A binder for holo-[acyl-carrier-protein] synthase faced a surface of mixed chemistry. Its strands offered hydrophobic side chains, which favor burial, among serines and backbone groups, which need hydrogen-bond partners when water is displaced. Charged residues lay in the neighboring loops and helices. All structures and effects described here came from computational prediction, and real binding may differ.

Target sequence: MLSTGIDIIEIERIKKTINRYGNKFLNRIYSEKEIDYCHSKSNPYPSYAVRFAAKEAYIKYNEGLNGLNFKDIEIRNNQNGKPLLYIKGKKKKCSISLSHSRKNAVAVVIGGKN

Starting sequence of the 93-residue minibinder: SLSRAEKAVKIFKKYLGGNKKETVKDLVKMLNDILAILQDDSTPEESFPEVSVEEVSALSDKEFKKFATAVFELLELFEGDNPKIDELIEKLQ

Predicted complex (target, then binder):
């Protein structure tokens, strides 16, 4: 069965949350690989925000967390920069599209649940 | 003016009314145009893949309604904030 999820988040909301809670927030929400990737950026906040939006879009696509933690929903990029979705370390067939501006981050998840 | 829910219903009625392929193409193009307008050059490794017309065409009618609703929610958030997005919104009037 095919499904879809779309989410948007304000980057400033993510920035404020990271500034307030630091590693407690980061380690709850993101994998170590995601943290390393985002911290490699001169401005990490758009990359954190779009990954947060991707996790929310996946939750809508999946109709809930169903026992997952947020960090179990992991976005990895291949050599060409294409975002791929991993759940508990296993690559998913569904497609993910990411975009952000200075203010907002958007993610789209679409495809077969299996 | 129509609410985002009313706009989604209007698009869904067009979809059911025998214009499925064209309606899917138009909505996917609109979403991909939004994603491209939002793209900036600060994160080149995060080049997004475009949302596929084929994948959206394969959605059930229920899932297409959900998708259309989400796209119009996205447009409404940007209303008045970006001239290129405002132009897209006007094409749907």
């Amino acid at each position: 069965m095919l499904s879809t999820g779309i989410d948007i988040i304000e980057i400033e909301r993510i920035k404020k949350t990271i500034n307030r809670y630091g590693n407690k927030f980061l380690n709850r929400i993101y994998s170590e690989k995601e943290i390393d990737y985002c911290h490699s950026k001169s401005n990490p906040y758009p990359s954190y925000a779009v990954r947060f939006a991707a996790k929310e879009a996946y939750i809508k696509y999946n109709e809930g967390l169903n026992g997952l933690n947020f960090k179990d929903i992991e976005i990895r990029n291949n050599q060409n920069g294409k975002p791929l979705l991993y759940i508990k370390g296993k690559k998913k067939k569904c497609s993910i599209s990411l975009s952000h501006s200075r203010k907002n981050a958007v993610a789209v998840v679409i495809g077969g649940k299996n | 003016s129509l609410s985002r829910a009313e706009k989604a219903v209007k698009i869904f009625k067009k979809y059911l009314g025998g214009n499925k392929k064209e309606t899917v193409k138009d909505l996917v193009k609109m979403l991909n145009d939004i994603l491209a307008i939002l793209q900036d050059d600060s994160t080149p490794e995060e080049s997004f893949p475009e949302v596929s017309v084929e994948e959206v065409s394969a959605l059930s009618d229920k899932e297409f309604k959900k998708f259309a609703t989400a796209v119009f929610e996205l447009l409404e958030l940007f209303e008045g904030d970006n001239p290129k997005i405002d132009e897209l919104i006007e094409k749907l009037q």

In the starting model, the binder's second helix lay against target S99, S101 and V106, and the loop after it reached target Y37, R51 and S97. The third and fourth helices covered target L2, I6, I8 and I110. Each step made one or more replacements in the binder and was compared with the reference, the best design up to that point.

The first step combined P49D and A70S, and predicted affinity rose. In the loop, proline had rested on target P83, whereas aspartate lay against target K82, a plausible partner for a negative charge. The backbone hydrogen bond to target S97 remained, and binder S47 gained one to the backbone of target G81. In the fourth helix, serine touched target I6 as alanine had. Neither replacement could be credited alone, and both entered the reference.

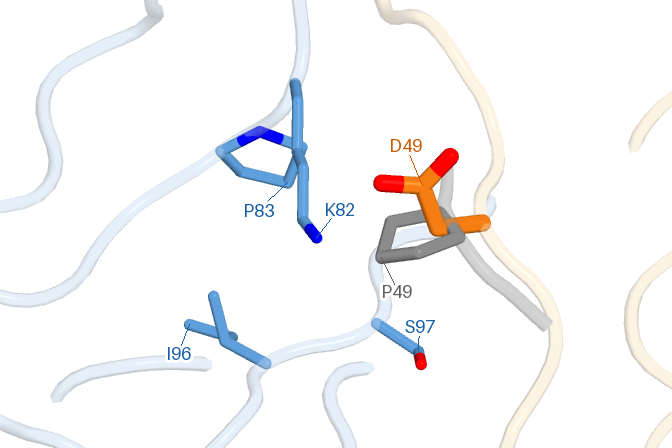
P49D beside target K82, P83 and S97, with the old side chain gray, the new one orange and target residues blue. Dashes in these pictures mark polar contacts in a single prediction; the text goes by what most predictions agree on, which may be fewer bonds.

With L38F, in the second helix, predicted affinity fell. Phenylalanine kept leucine's contacts with target S101 and V106, added target H100 and showed a backbone hydrogen bond with S101. However, binder S42 lost its packing on H100, and binder E63 its contacts with target S3. The ring may have shifted the binder slightly, and it was not kept.

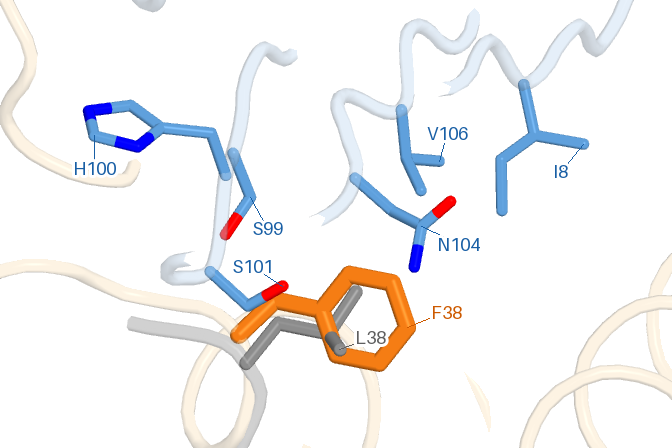
L38F among target H100, S101 and V106.

L59N brought a large fall in predicted affinity. Leucine, in the loop between the third and fourth helices, had nestled against target L2, S3 and I110. With asparagine, the model could not place the binder reliably. A polar amide was probably a poor substitute between these hydrophobic side chains, so leucine stayed.

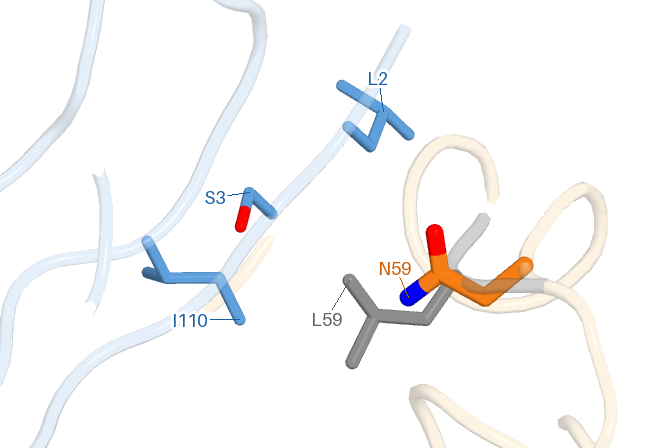
L59N, laid onto the earlier design's pose, near target L2, S3 and I110.

Next came E46F, and predicted affinity fell. This loop glutamate had hydrogen-bonded to target Y37 and S47, touched target V50 and formed a salt bridge with target R51. Phenylalanine lay against target P83 and L98 instead. Binder E45 took over the salt bridge, but binder S47 lost its bond to target G81. New hydrophobic contact apparently did not repay the disturbed polar network, and glutamate was retained.

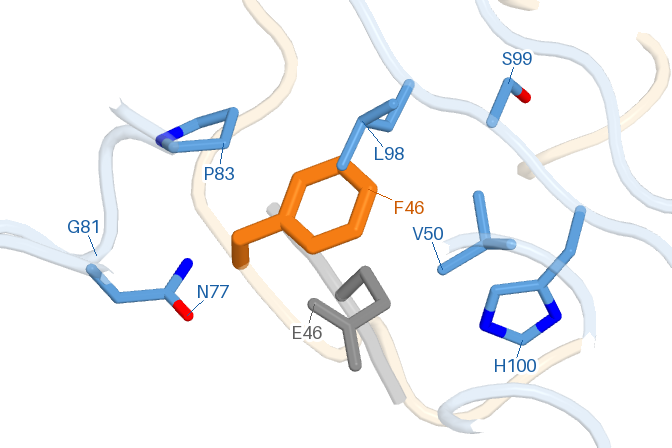
E46F with target V50, P83 and L98.

After S42G, predicted affinity was essentially unchanged. Serine, at the start of the same loop, had hydrogen-bonded to the backbone of target H100 and rested against H100 and S101. Glycine only grazed target S101 and R102, and binder L31 lost contact with target V108. The serine's interactions thus seemed to contribute little, though with no gain the reference stood.

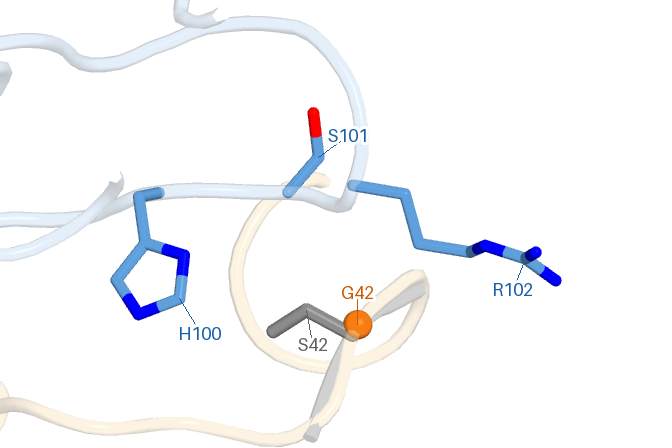
S42G beside target H100, S101 and R102.

A58K also left predicted affinity about level. Both alanine and lysine touched target L2 from the third helix. A lysine can lay its hydrocarbon stem on a leucine while its charge stays in water, which may explain the tolerance. It was not carried forward.

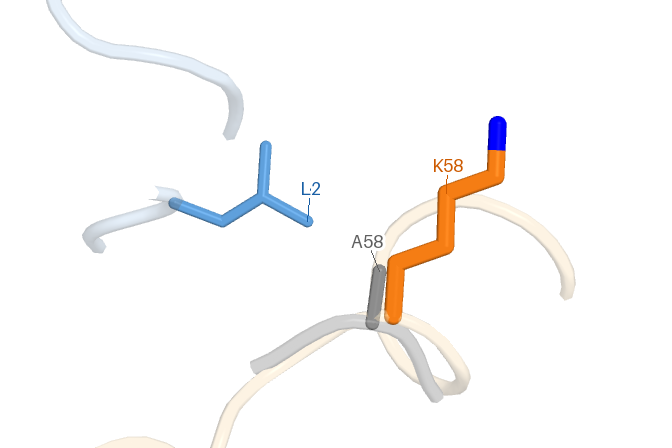
A58K next to target L2.

When L38G, D41N and E50D were made together, predicted affinity fell sharply. Glycine formed a backbone hydrogen bond to target S99 but gave up leucine's packing on target S101 and V106. Position 41 still touched S101, and position 50 remained marginal to target S97. Binder L35 also lost V106, and binder E46 lost target Y37. Uncovering V106 and putting glycine in a helix were likely costs, although neither was isolated. All three replacements were dropped.

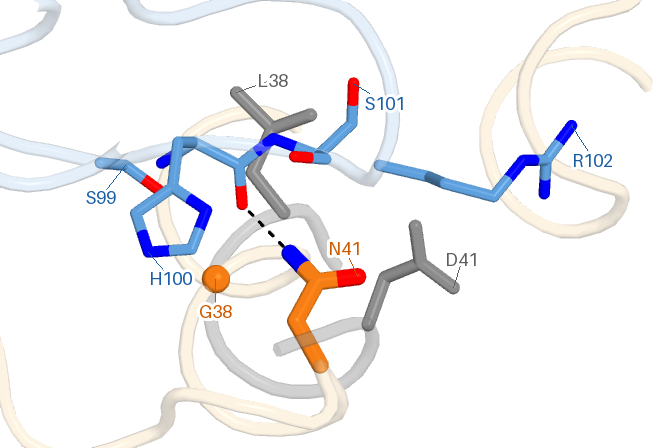
L38G and D41N near target S99, H100, S101 and R102, with the old binder laid onto the new pose.

S70G made no appreciable difference to predicted affinity. Serine had sat against target I6, which glycine hardly reached, and binder E63 lost its hydrogen bond to target S3. The small contact at position 70 appeared dispensable, suggesting that P49D had mattered more in the first step. Serine remained in the reference.

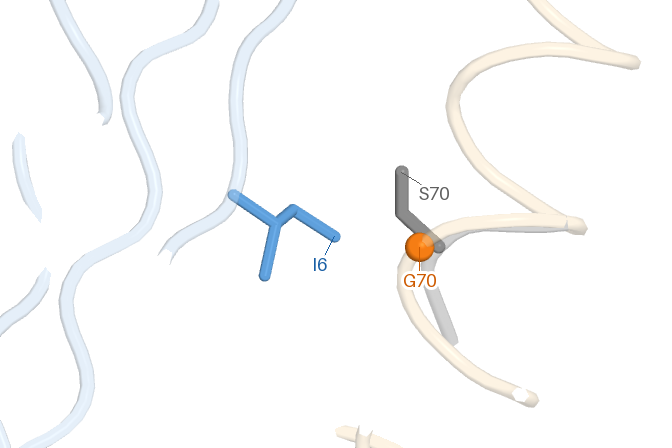
S70G facing target I6.

Predicted affinity fell with P44L. The loop proline had only brushed target H100, while leucine packed against H100 and target P46, and binder S42 gained a hydrogen bond to H100. These added contacts did not explain the decline. Proline restricts the backbone and may have held the loop in a useful shape. The reference kept it.

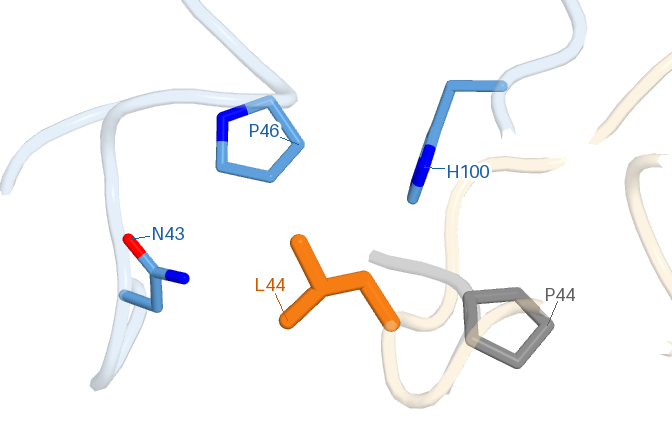
P44L near target N43, P46 and H100.

The following step joined P44V, V56I and E63Q, and predicted affinity fell. Valine 44 made no lasting target contact. Isoleucine 56 touched target I110 as valine had, and binder V51 now reached it too. Glutamine 63 removed a close approach of like charges with the target's own E63, but lost the hydrogen bond and packing with target S3. Either that loss or the missing proline could have been responsible, and the set was discarded.

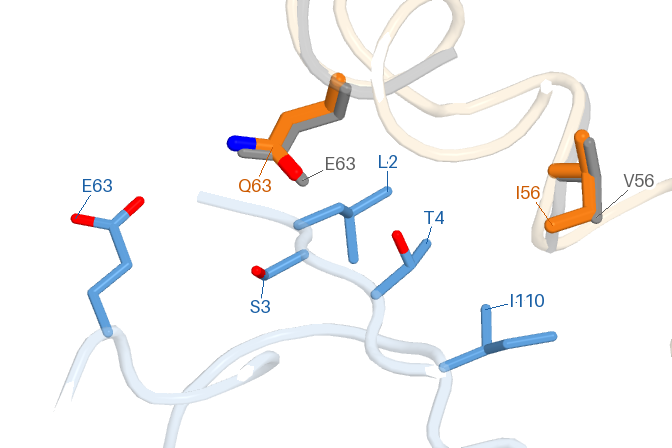
E63Q and V56I with target S3, T4, E63 and I110.

For L35V with S47E, the fall in predicted affinity was large. Binder L35 had packed on target S99 and V106 from the second helix, with a backbone hydrogen bond to S99, and binder S47 had bonded to the backbone of target G81. The variant had no dependable bound position. Valine is shorter and less suited to helices, and glutamate might have crowded the target loop, but the effects could not be separated. Neither was kept.

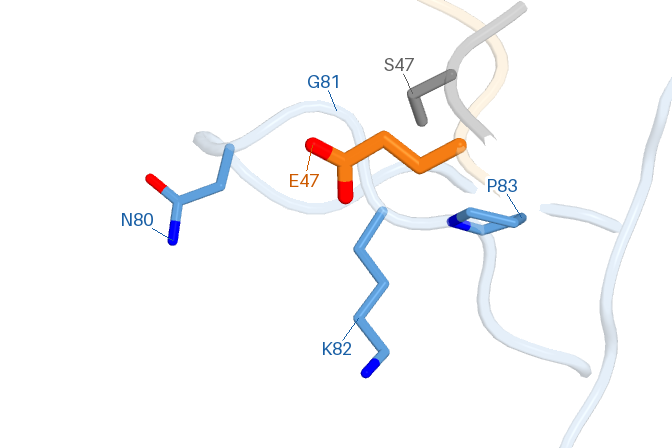
S47E beside target N80, G81, K82 and P83.

F67N and L74N, both in the fourth helix, made predicted affinity fall steeply. Phenylalanine had covered target T4 and I6, and leucine had covered target I8 and V106. With two asparagines, the model settled on no convincing complex. Stripping this helix face of hydrophobic bulk probably undermined its fit to the strands, and perhaps the binder's own fold. The pair was rejected.

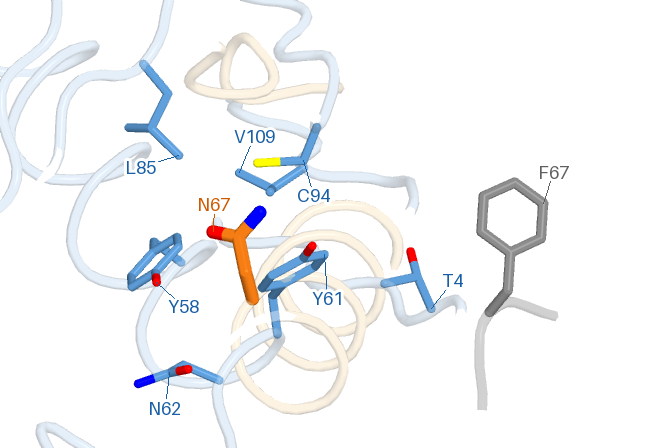
F67N, laid onto the earlier design's pose, with target T4, Y58 and Y61 among the residues drawn.

With F67Y alone, predicted affinity fell. Tyrosine still lay on target I6 but no longer on target T4. Its hydroxyl showed no hydrogen bond to the target, so the added polarity may have been a cost without a return. Phenylalanine stayed.

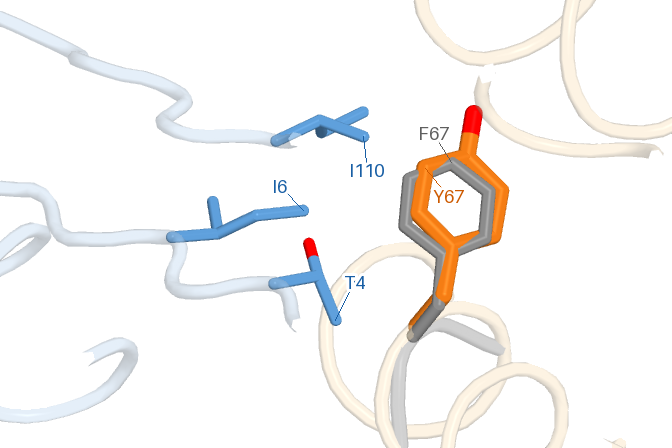
F67Y against target T4, I6 and I110.

Pairing D41T with D49E held predicted affinity roughly steady. Threonine gave up aspartate's contact with target S101 at the end of the second helix. Glutamate 49 preserved both the packing on target K82 and the backbone bond to target S97, suggesting that either acid could serve there. The reference did not change.

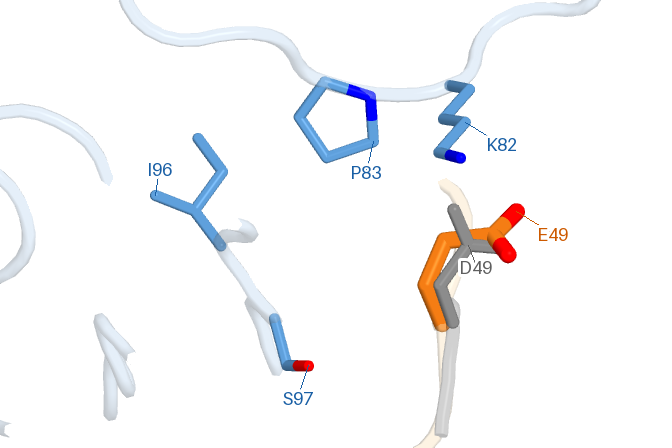
D49E beside target K82, P83 and S97.

Q39A, S42E and L77V were introduced together, and predicted affinity rose. Glutamine 39 had scarcely met target S99 and H100, whereas alanine made a backbone hydrogen bond to S99. Glutamate 42 exchanged serine's contacts with target H100 and S101 for packing and a salt bridge with target R102. Valine 77 kept leucine's contact with target I8. The new charge pair was an attractive explanation, though it was never tested alone. All three joined the reference.

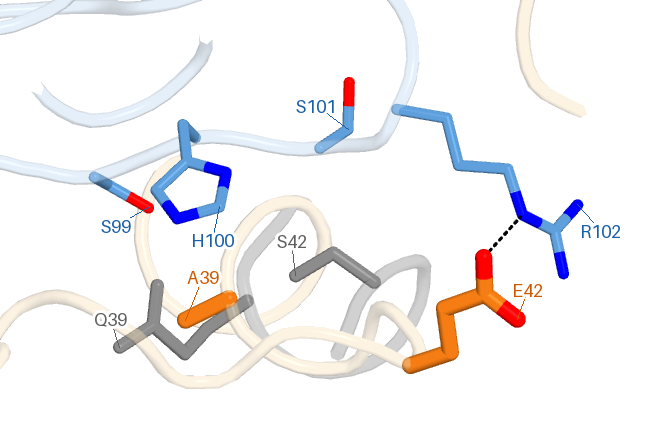
S42E and Q39A with target S99, H100, S101 and R102.

Under L59H and L74I, predicted affinity fell a long way. Histidine 59 still touched target L2 and S3 but lost target I110. Isoleucine 74 kept target I8 and V106 and added target I6. Elsewhere, binder V51 left target V108, and binder E45 and E46 lost contacts with target K41 and S47, respectively. Given the earlier asparagine result, a more polar residue at 59 was the likelier cause, though isoleucine may have contributed. Both leucines were retained.

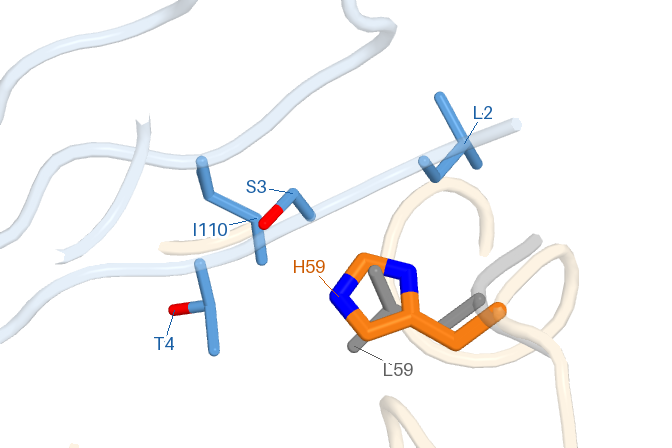
L59H near target L2, S3 and I110.

The single replacement F78L made predicted affinity rise. Leucine touched target I8 and N104 from the fourth helix, just as phenylalanine had, and binder L74 now also reached target I6. The smaller, more flexible side chain may have let the helix settle better onto the strand. This design became the reference.

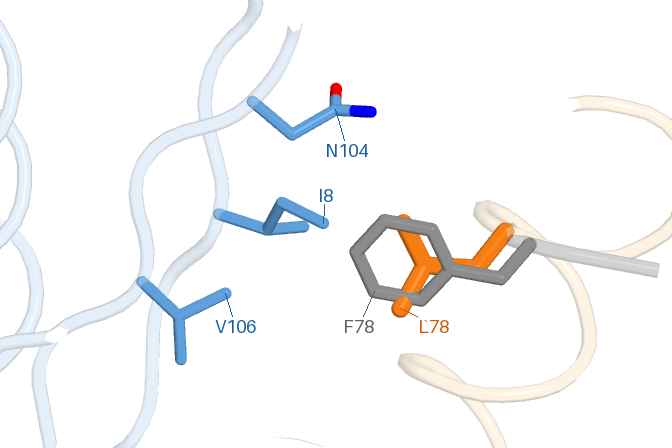
F78L with target I8, N104 and V106.

L38Y produced a steep fall in predicted affinity. Tyrosine packed on target H100 and S101 but lost leucine's contact with target V106. Binder E42 no longer rested on target R102, and binder E45 lost its backbone bond to target K41 and its packing on target P46. Scattered gains, including a salt bridge from binder D81 to target K103, did not compensate. Like phenylalanine, the ring seemed too bulky here, and leucine stayed.

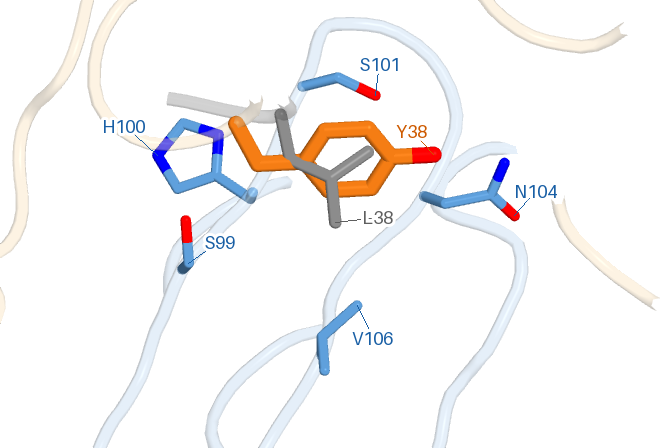
L38Y among target H100, S101 and V106.

With E45D, E54K and L78F combined, predicted affinity fell. Glutamate 45 had made backbone hydrogen bonds with target K41 and H100 and packed on target P46 and H100, but the shorter aspartate only skimmed that region. Position 54 had no stable target contact with either charge. Phenylalanine 78 added target V106 to I8 and N104, yet reversed a replacement that had helped. That reversal and the loosened loop could both have contributed, and none of the three was kept.

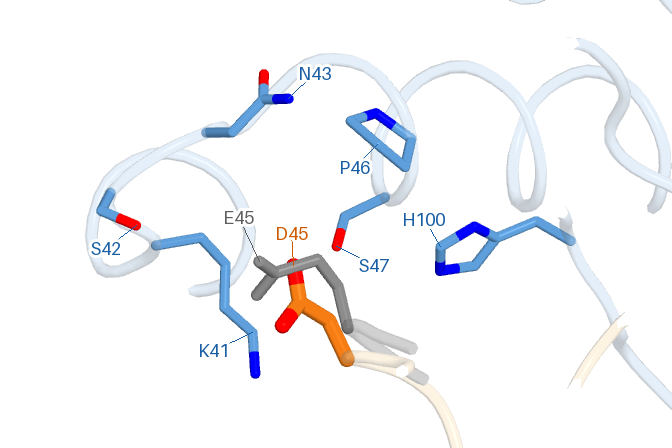
E45D near target K41, P46 and H100.

The best design overall was the reference established by F78L. It carried Q39A, S42E, P49D, A70S, L77V and F78L, and its predicted affinity was far above that of the start. In its confidently modelled interface, binder D49 formed a salt bridge with target K82.

Final sequence: SLSRAEKAVKIFKKYLGGNKKETVKDLVKMLNDILAILADDETPEESFDEVSVEEVSALSDKEFKKFATSVFELLEVLEGDNPKIDELIEKLQ

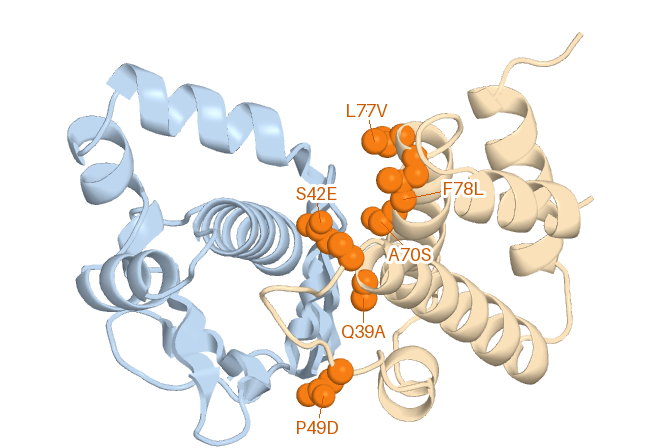
The whole final complex, with the target pale blue, the binder pale orange and side chains that differ from the start as orange spheres.

Across the target's strands, the predictions favored hydrophobic side chains of well-matched size. The clearest cases were binder L38 on target S101 and V106, L59 on target L2 and I110, F67 on target T4 and I6, and L78 on target I8 and N104. Binder L35 and L74 also belonged to this surface, although they were changed only in combinations. Positions 58 and 70 tolerated the alternatives tried.

Along the binder's long loop, the predictions favored acids, above all E46 facing target Y37, S47 and R51. With less certain individual credit, they also supported E42 at target R102, a full-length E45 near target H100, and aspartate or glutamate at 49 beside target K82. They argued against aromatic rings at 38 and 46, polar groups at 59 and 67, and the loss of proline at 44. Extra contacts did not by themselves raise predicted affinity, and the favored side chains were those that fitted while leaving neighboring interactions intact.